Scientist: The target is a bacterial DUF1214 domain-containing protein, possibly one domain of it: MNVVPEDNDGNTPYTLTIAEKVPVDGFTSITVYNSKGYLEKNSLDAYSINNVTAQKNQDGTVTIHFGGDPSNSNYLPITPGWNYIVRMYQPKKELLEGSWKFPDSKAVK

The starting design is an antibody Fv: VH: EVQLLESGPGLVKPSQTLSLTCTVSGGSIRNDTVEWSWIRQHPGKGLEWIGYIFYIGITGYNPSLKSRVAMSVDTSKNQFSLTLSSVTAADTAVYYCARVRRGNFAFGIWGQGTLVTVSS VL: DIQMTQSPSSLSASVGDRVTIACRASQSVVFLLNWYQQKPGKAPKLLIYAASNLESGVPSRFSGSGSGTDFTLTISSVRPEDFATYFCQQSLIFPYTFGQGTKVDIK

Folding the sequences together gives this model.
Amino acid sequence: MNVVPEDNDGNTPYTLTIAEKVPVDGFTSITVYNSKGYLEKNSLDAYSINNVTAQKNQDGTVTIHFGGDPSNSNYLPITPGWNYIVRMYQPKKELLEGSWKFPDSKAVK
Amino acid sequence: EVQLLESGPGLVKPSQTLSLTCTVSGGSIRNDTVEWSWIRQHPGKGLEWIGYIFYIGITGYNPSLKSRVAMSVDTSKNQFSLTLSSVTAADTAVYYCARVRRGNFAFGIWGQGTLVTVSS
Amino acid sequence: DIQMTQSPSSLSASVGDRVTIACRASQSVVFLLNWYQQKPGKAPKLLIYAASNLESGVPSRFSGSGSGTDFTLTISSVRPEDFATYFCQQSLIFPYTFGQGTKVDIK
Repeated sequence: MNVVPEDNDGNTPYTLTIAEKVPVDGFTSITVYNSKGYLEKNSLDAYSINNVTAQKNQDGTVTIHFGGDPSNSNYLPITPGWNYIVRMYQPKKELLEGSWKFPDSKAVK
Repeated sequence: EVQLLESGPGLVKPSQTLSLTCTVSGGSIRNDTVEWSWIRQHPGKGLEWIGYIFYIGITGYNPSLKSRVAMSVDTSKNQFSLTLSSVTAADTAVYYCARVRRGNFAFGIWGQGTLVTVSS
Repeated sequence: DIQMTQSPSSLSASVGDRVTIACRASQSVVFLLNWYQQKPGKAPKLLIYAASNLESGVPSRFSGSGSGTDFTLTISSVRPEDFATYFCQQSLIFPYTFGQGTKVDIK
């Protein structure tokens, strides 16, 4: 699933909160790309995060920080025109049939 | 650098189970950003993806093989393995283990391949 | 499943020729299209990832272009070591699928 955030100017941070019980038997990964669809080199070597090994919130959810403060947990740098791809491993019927939908990211202003 | 090497019997009789092991060297199999994979190539033909495994044991298989294939990982030996049950001559192929490269989902590292012949 | 179709299935080229190989996906793979080179008796080797990114150590005469359903691998001036079979592969949707291959032979 490719997602192009509405305010993808590279200066507007976004957060994505992934529920603990996504309807997958495997896991979900998030990968950030530049406007040309490439991995943008960065000093953190940070391009992708998955919800199994990421730092979890107290309620078991995972919050991914796109841009903003690099000290935030699960931080992924962004650039002008950025987008991300969500990858789901072993998706269950609810996801395949569309009765459950992956959450939207939210701009942080 | 990470290297992959396939091992297992080169000859398997029809109806038996094909078993292969991939040994990872020069790095750890415990990597949450990679898919450890098996791919096969029939003689003189194209490539067929068999499946992936993550080091935590999560798998996904090509639907064409799903009923007959199983993969496992042994992190203590830095190895992952493939079994294919009820083989026929159609399963004769060169079998490769490979690693999907972080972020681009490309097979950046391949083993040398091992020929498995299914014959009476 | 996403079917990957390469054209041509084979071609002959002389050293120095420009070689172009096409790959078409049965549905959009966005930019998650990779190219591999395989020589006889050897494992495939990654050349291009994500449509147009040159893998480290791959000569600059190789290039990739395209997005969506139509992709191209180009060798700007073919060398003796480039005579091989080339495969495209999509990595957007499981199962991963490969094109049938394009054999590049010396003329």

How does it sit?

Colleague: All structures and outcomes here are computed rather than measured. Numbering is sequential along each chain; antibody residues are marked heavy or light, and unmarked ones are the target's. The Fv lies across target strands and neighbouring loops. R87 forms a salt bridge with heavy E35 and hydrogen bonds with light Y96 and the light S91 backbone. Heavy Y52, heavy F54 and light F94 surround Y89, while the light chain also reaches I85 and Y38.

Scientist: Heavy G60 grazes Q90, heavy N104 grazes L39, and light F31 rests against Y33, G37 and I85. Characterise the effect of heavy G60A, heavy N104D and light F31H.

Colleague: Very unfavourable: predicted binding suffers badly. No reliable placement emerges. Polar histidine may cover that largely nonpolar patch poorly, but any of the changes could be responsible.

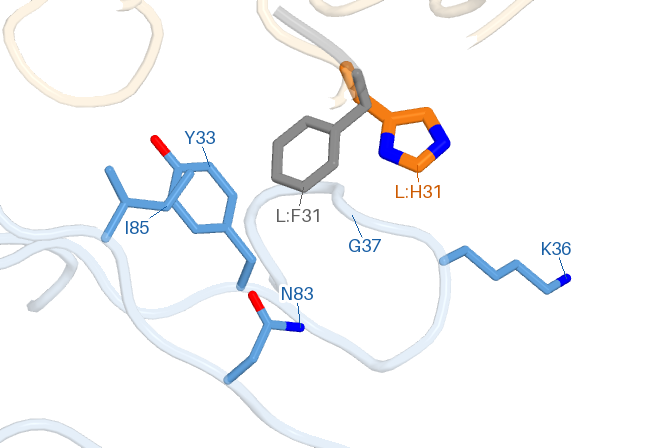
Light F31H near target Y33, G37 and I85, with the old side chain gray, the new one orange and target residues blue. Only one of the repeated predictions is pictured each time, with dashes for its possible hydrogen bonds; a bond that most other predictions lack is treated as absent in the text.

Scientist: In CDR-H3, heavy R102 brushes L39, D45 and Y47, the heavy G103 backbone hydrogen-bonds to Y33, and heavy F105 leans on R87. Do heavy R102W, G103H and F105W weaken binding?

Colleague: No, predicted binding looks unaffected, so the incumbent, our best design so far, stays. Heavy W102 reaches S29, N50 and Y89, heavy H103 meets L39, and heavy W105 covers R87 and Y89 while taking over the bond to Y33. Burying these bulky rings may cost as much as it gains.

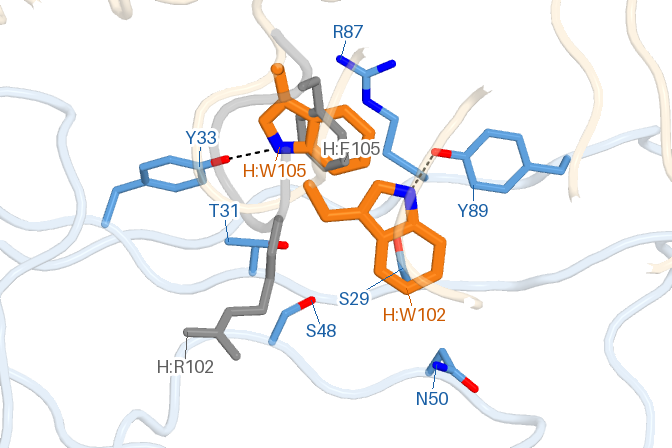
Heavy R102W and F105W among target S29, Y33, N50, R87 and Y89.

Scientist: Heavy Y52 lies against Y89. Estimate whether heavy Y52N improves, impairs or maintains binding.

Colleague: It likely impairs it severely, and the complex cannot be placed with confidence. This change stands alone, which suggests Y89 needs a broad ring beside it that a small amide cannot replace.

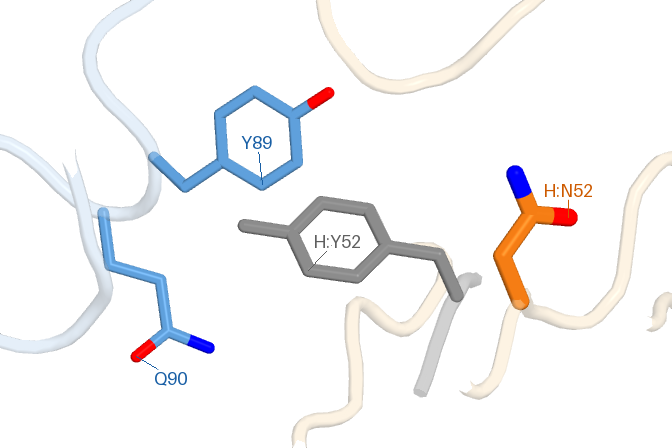
Heavy Y52N beside target Y89 and Q90.

Scientist: Light L92, in CDR-L3, only skims R87. Tell me if light L92Y compromises binding.

Colleague: It doesn't; it strengthens predicted binding, and this variant becomes the incumbent. The tyrosine hydrogen-bonds to the backbone of N2. Its length and hydroxyl probably secure a hold on the target's N-terminal strand that leucine cannot.

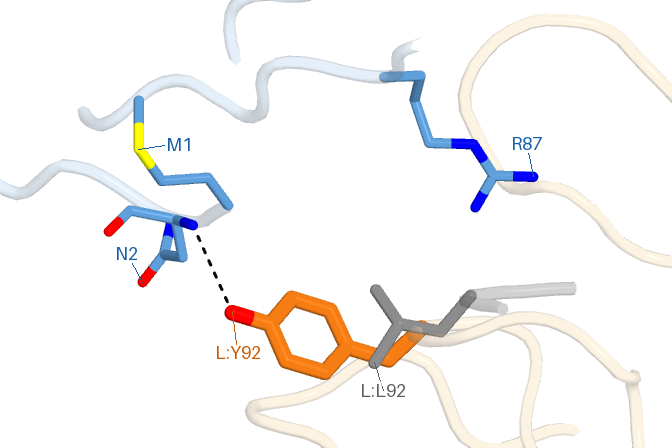
Light L92Y with target M1, N2 and R87.

Scientist: Light Y92 now holds N2, while the light S91 backbone and light Y96 bond to R87. What is the effect of light S91N, Y92G and Y96Q?

Colleague: Strongly unfavourable in the prediction. No dependable binding position remains. Removing both rings plausibly releases N2 and unsettles R87, though the changes cannot be separated.

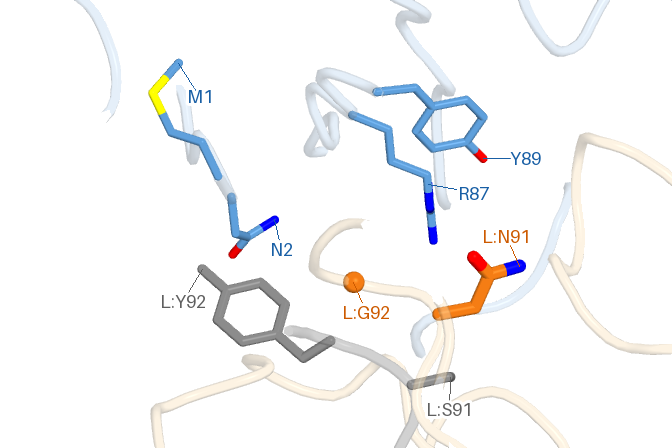
Light Y92G and S91N near target N2, R87 and Y89.

Scientist: Heavy I58, in CDR-H2, sits against G26, F27 and Q90. Does heavy I58L weaken binding?

Colleague: No, modelled binding looks unchanged, and isoleucine stays. Leucine meets the same residues, presumably because it is equally hydrophobic and similar in size.

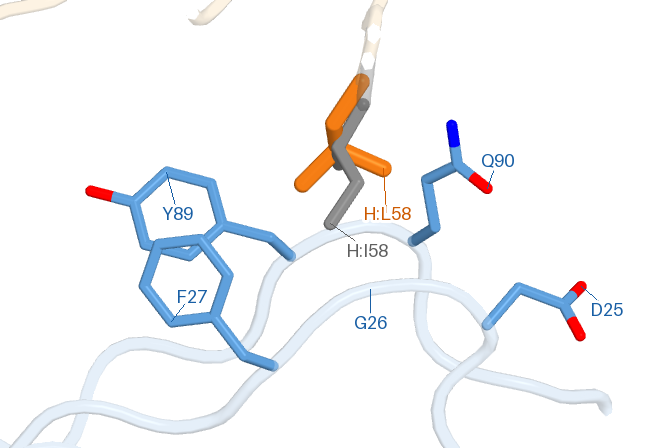
Heavy I58L against target G26, F27 and Q90.

Scientist: Heavy I58 keeps those neighbours, heavy G103 bonds to Y33, and light Y49, in the framework, touches Y38. How would you estimate heavy I58F, heavy G103E and light Y49W?

Colleague: They likely impair binding. Heavy F58 loses Q90, heavy E103 exchanges the Y33 bond for contact with L39, and light W49 leaves Y38. A charge beside hydrophobic L39 or a poorly fitting ring could explain it.

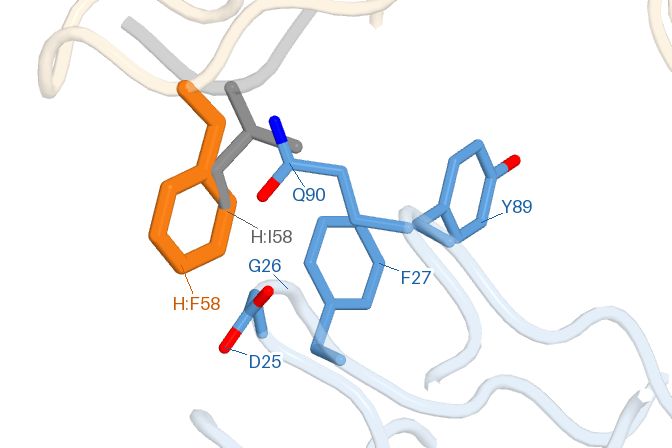
Heavy I58F beside target G26, F27 and Q90.

Scientist: Light F94 flanks R87 and Y89, light Y96 bonds to R87, and heavy G103 to Y33. Tell me if heavy G103K, light F94M and light Y96K compromise binding.

Colleague: Yes, predicted binding is badly compromised. The variant finds no convincing fit. Lysine beside the positive R87 may be repelled, and the lost rings could add to the damage.

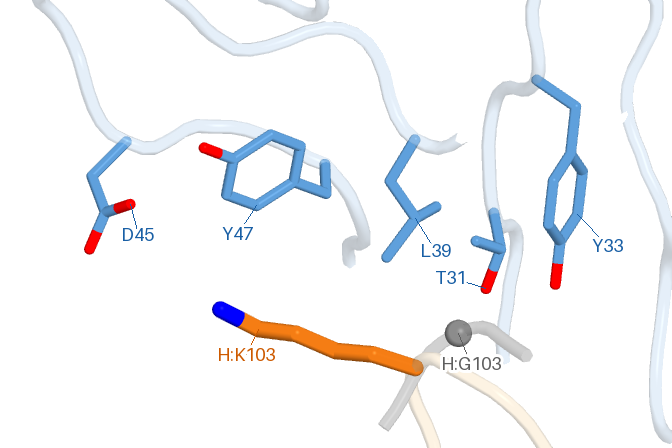
Heavy G103K near target Y33, L39 and Y47.

Scientist: Heavy R102 still brushes L39, D45 and Y47, heavy F105 leans on R87, and light Y49 on Y38. Characterise heavy R102E, heavy F105Y and light Y49N.

Colleague: Favourable: predicted binding improves, and all are carried forward. Heavy E102 hydrogen-bonds to S48, and heavy Y105 stays against R87. Light N49 lets go of the target, but light A50 now touches Y38 and light S52 hydrogen-bonds to it. The new polar contacts may help, though no single change can take credit.

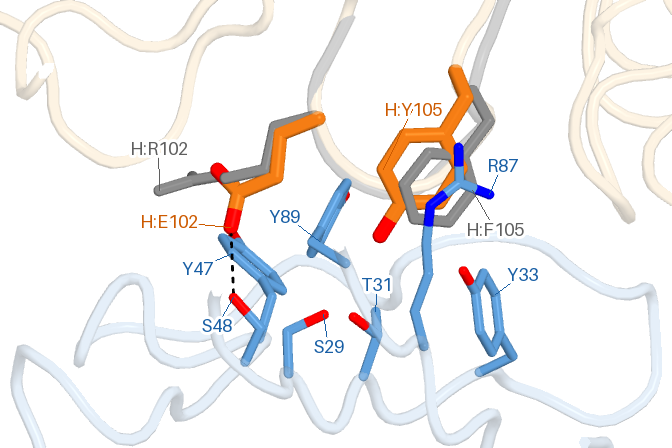
Heavy F105Y and R102E with target Y47, S48 and R87.

Scientist: Heavy T33 and light N49 have no lasting hold on the target, and light Y92 bonds to N2. Do heavy T33E, light N49Y and light Y92L weaken binding?

Colleague: Yes, they are predicted to. Heavy E33 and light Y49 engage nothing consistently, and light L92 gives up N2, merely skimming I85 and R87. Light A50 also leaves Y38, and light F94 leaves R87. Losing the N2 bond probably contributes, given the earlier gain from tyrosine alone.

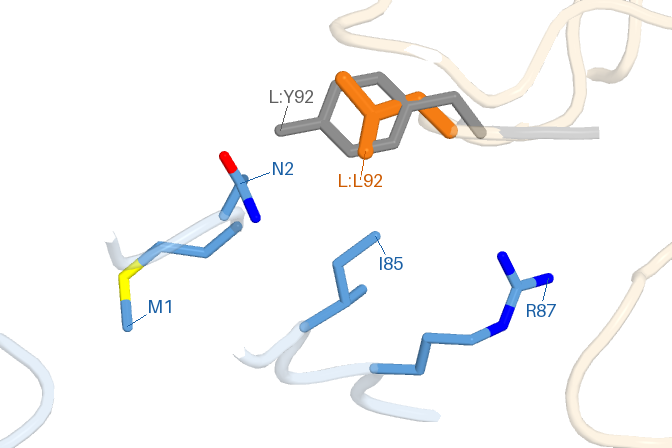
Light Y92L near target N2, I85 and R87.

Scientist: Heavy D32 grazes T53, light S52 bonds to Y38, and light Y96 both bonds to and lies against R87. What is your estimate for heavy D32Q, light S52P and light Y96F?

Colleague: They likely impair binding greatly. Heavy Q32 still grazes T53, but light P52 and F96, lacking hydroxyls, lose their partners. The antibody shifts, bringing CDR-H2 against V52 and breaking the salt bridge from heavy E35 to R87. Those hydroxyls may help hold the orientation, although proline could also distort its loop.

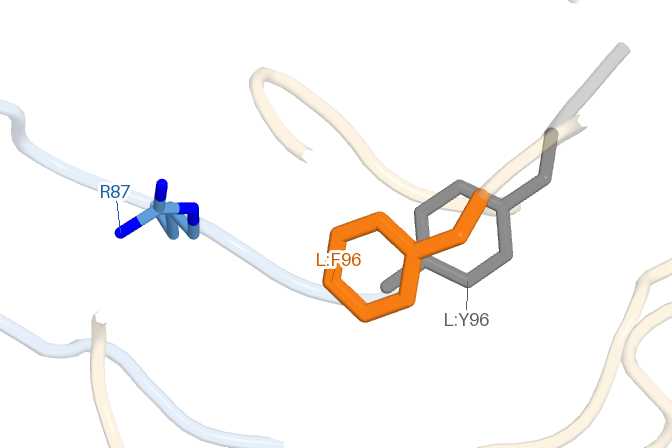
Light Y96F beside target R87.

Scientist: Heavy G103 bonds to Y33, heavy Y105 covers R87, and light F94 touches R87 and Y89. Do heavy G103S, heavy Y105L and light F94L compromise binding?

Colleague: Yes, severely, by the prediction. No trustworthy arrangement appears. Flat rings can lie along an arginine's charged group, and branched leucines probably substitute poorly, though the serine may matter too.

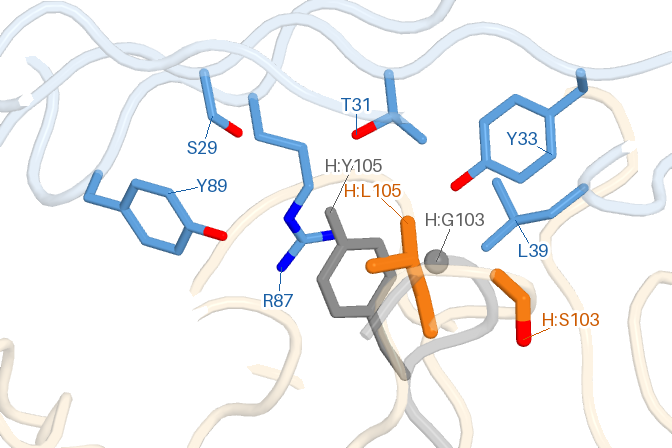
Heavy Y105L and G103S near target Y33, R87 and Y89.

Scientist: Heavy I58 meets G26, F27 and Q90; light F31 meets Y33, G37 and I85; light F94 meets R87 and Y89. Characterise heavy I58W, light F31M and light F94Y.

Colleague: Very unfavourable: expected binding falls sharply. The placement becomes uncertain. Tryptophan may crowd a spot that accepts leucine, but the light changes are equally open to suspicion.

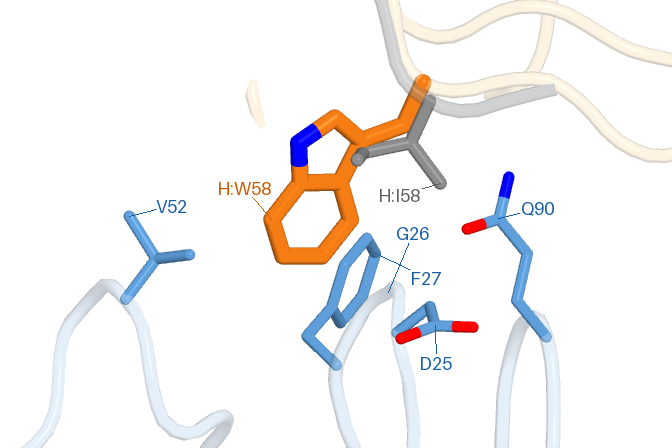
Heavy I58W, overlaid on the incumbent's pose, near target G26, F27 and Q90.

Scientist: Heavy V34 and N104 have no consistent target partner, and light L32 rests on I85. Do heavy V34I, heavy N104S and light L32Q weaken binding?

Colleague: No, they strengthen predicted binding, giving a new incumbent. Light Q32 keeps I85, and heavy I34 and S104 remain unengaged. Elsewhere, heavy Y52 bonds to the Q90 backbone, the light S52 backbone bonds to Y38, and light Y92 reaches I85, while the rings of light F94 and Y96 ease off R87. The loops may settle differently; the changed residues' own contacts don't explain the gain.

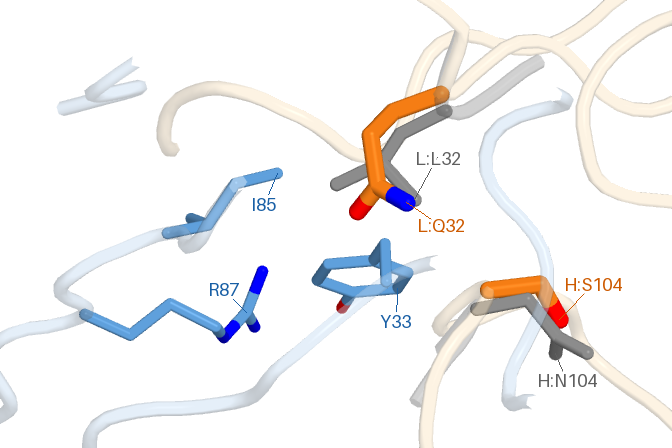
Light L32Q and heavy N104S with target Y33, I85 and R87.

Scientist: Heavy Y105 covers R87, light V30 touches N2, and light F94 touches Y89. Estimate the effect of heavy Y105F, light V30T and light F94T.

Colleague: They likely impair binding. Heavy F105 and light T30 keep those partners, but light T94 loses Y89. Light Q32 gains a bond to R87, while the newly gained bonds from heavy Y52 and light S52 disappear. Threonine is plausibly too short to replace the ring, though it is not varied alone.

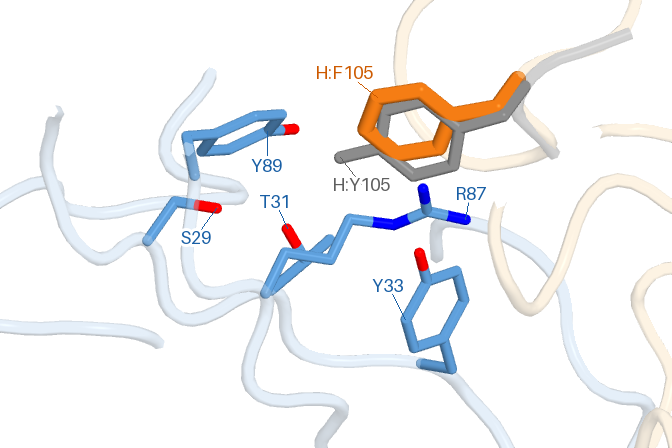
Heavy Y105F near target Y33, R87 and Y89.

Scientist: In this incumbent, heavy I58 still meets G26, F27 and Q90. Tell me if heavy I58L compromises binding here.

Colleague: No, predicted binding is intact, and the incumbent stays. Leucine keeps G26 and F27 but loses Q90, as does heavy Y52 its bond there. Those Q90 contacts seem to matter little.

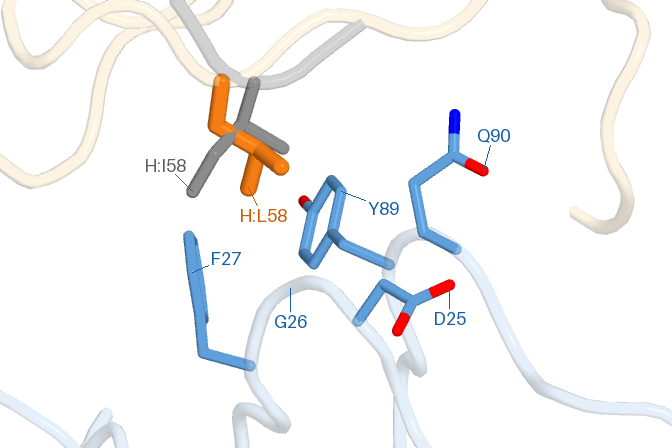
Heavy I58L with target G26, F27 and Q90.

Scientist: Which design is best overall?

Colleague: The one carrying heavy V34I, R102E, N104S and F105Y with light L32Q, Y49N and L92Y. Its interface is confidently modelled, and its predicted binding is far better than the start's: VH: EVQLLESGPGLVKPSQTLSLTCTVSGGSIRNDTIEWSWIRQHPGKGLEWIGYIFYIGITGYNPSLKSRVAMSVDTSKNQFSLTLSSVTAADTAVYYCARVREGSYAFGIWGQGTLVTVSS VL: DIQMTQSPSSLSASVGDRVTIACRASQSVVFQLNWYQQKPGKAPKLLINAASNLESGVPSRFSGSGSGTDFTLTISSVRPEDFATYFCQQSYIFPYTFGQGTKVDIK

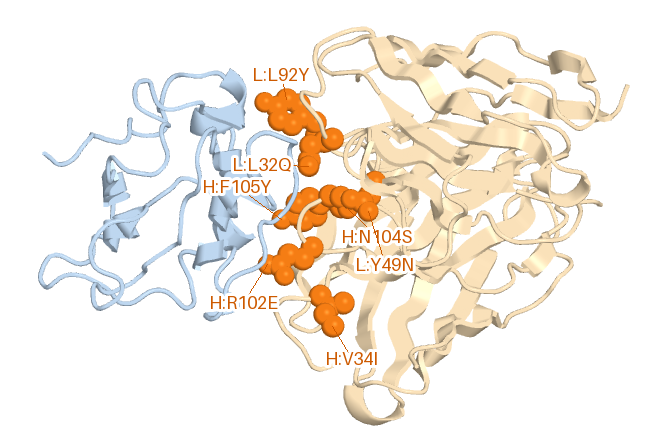
The final complex, with the target pale blue, the binder pale orange and side chains that differ from the start as orange spheres.

Scientist: So what does this target want?

Colleague: The predictions favor a grip centred on R87 and Y89. R87 takes an acid at heavy 35, a tyrosine hydroxyl at light 96 and a ring at heavy 105. Y89 takes aromatics at heavy 52 and 54 and light 94. Around them, the predictions favor tyrosine at light 92 for N2, isoleucine or leucine at heavy 58 for G26 and F27, and phenylalanine at light 31 by G37. Glutamate at heavy 102 for S48 and serine at light 52 for Y38 supply polar contacts.

The clearest thing to avoid is replacing heavy Y52 with a small polar residue. Less certainly, since these changes come in groups, avoid positive charge beside R87, large rings at heavy 58, and replacing light F31, F94 or Y96.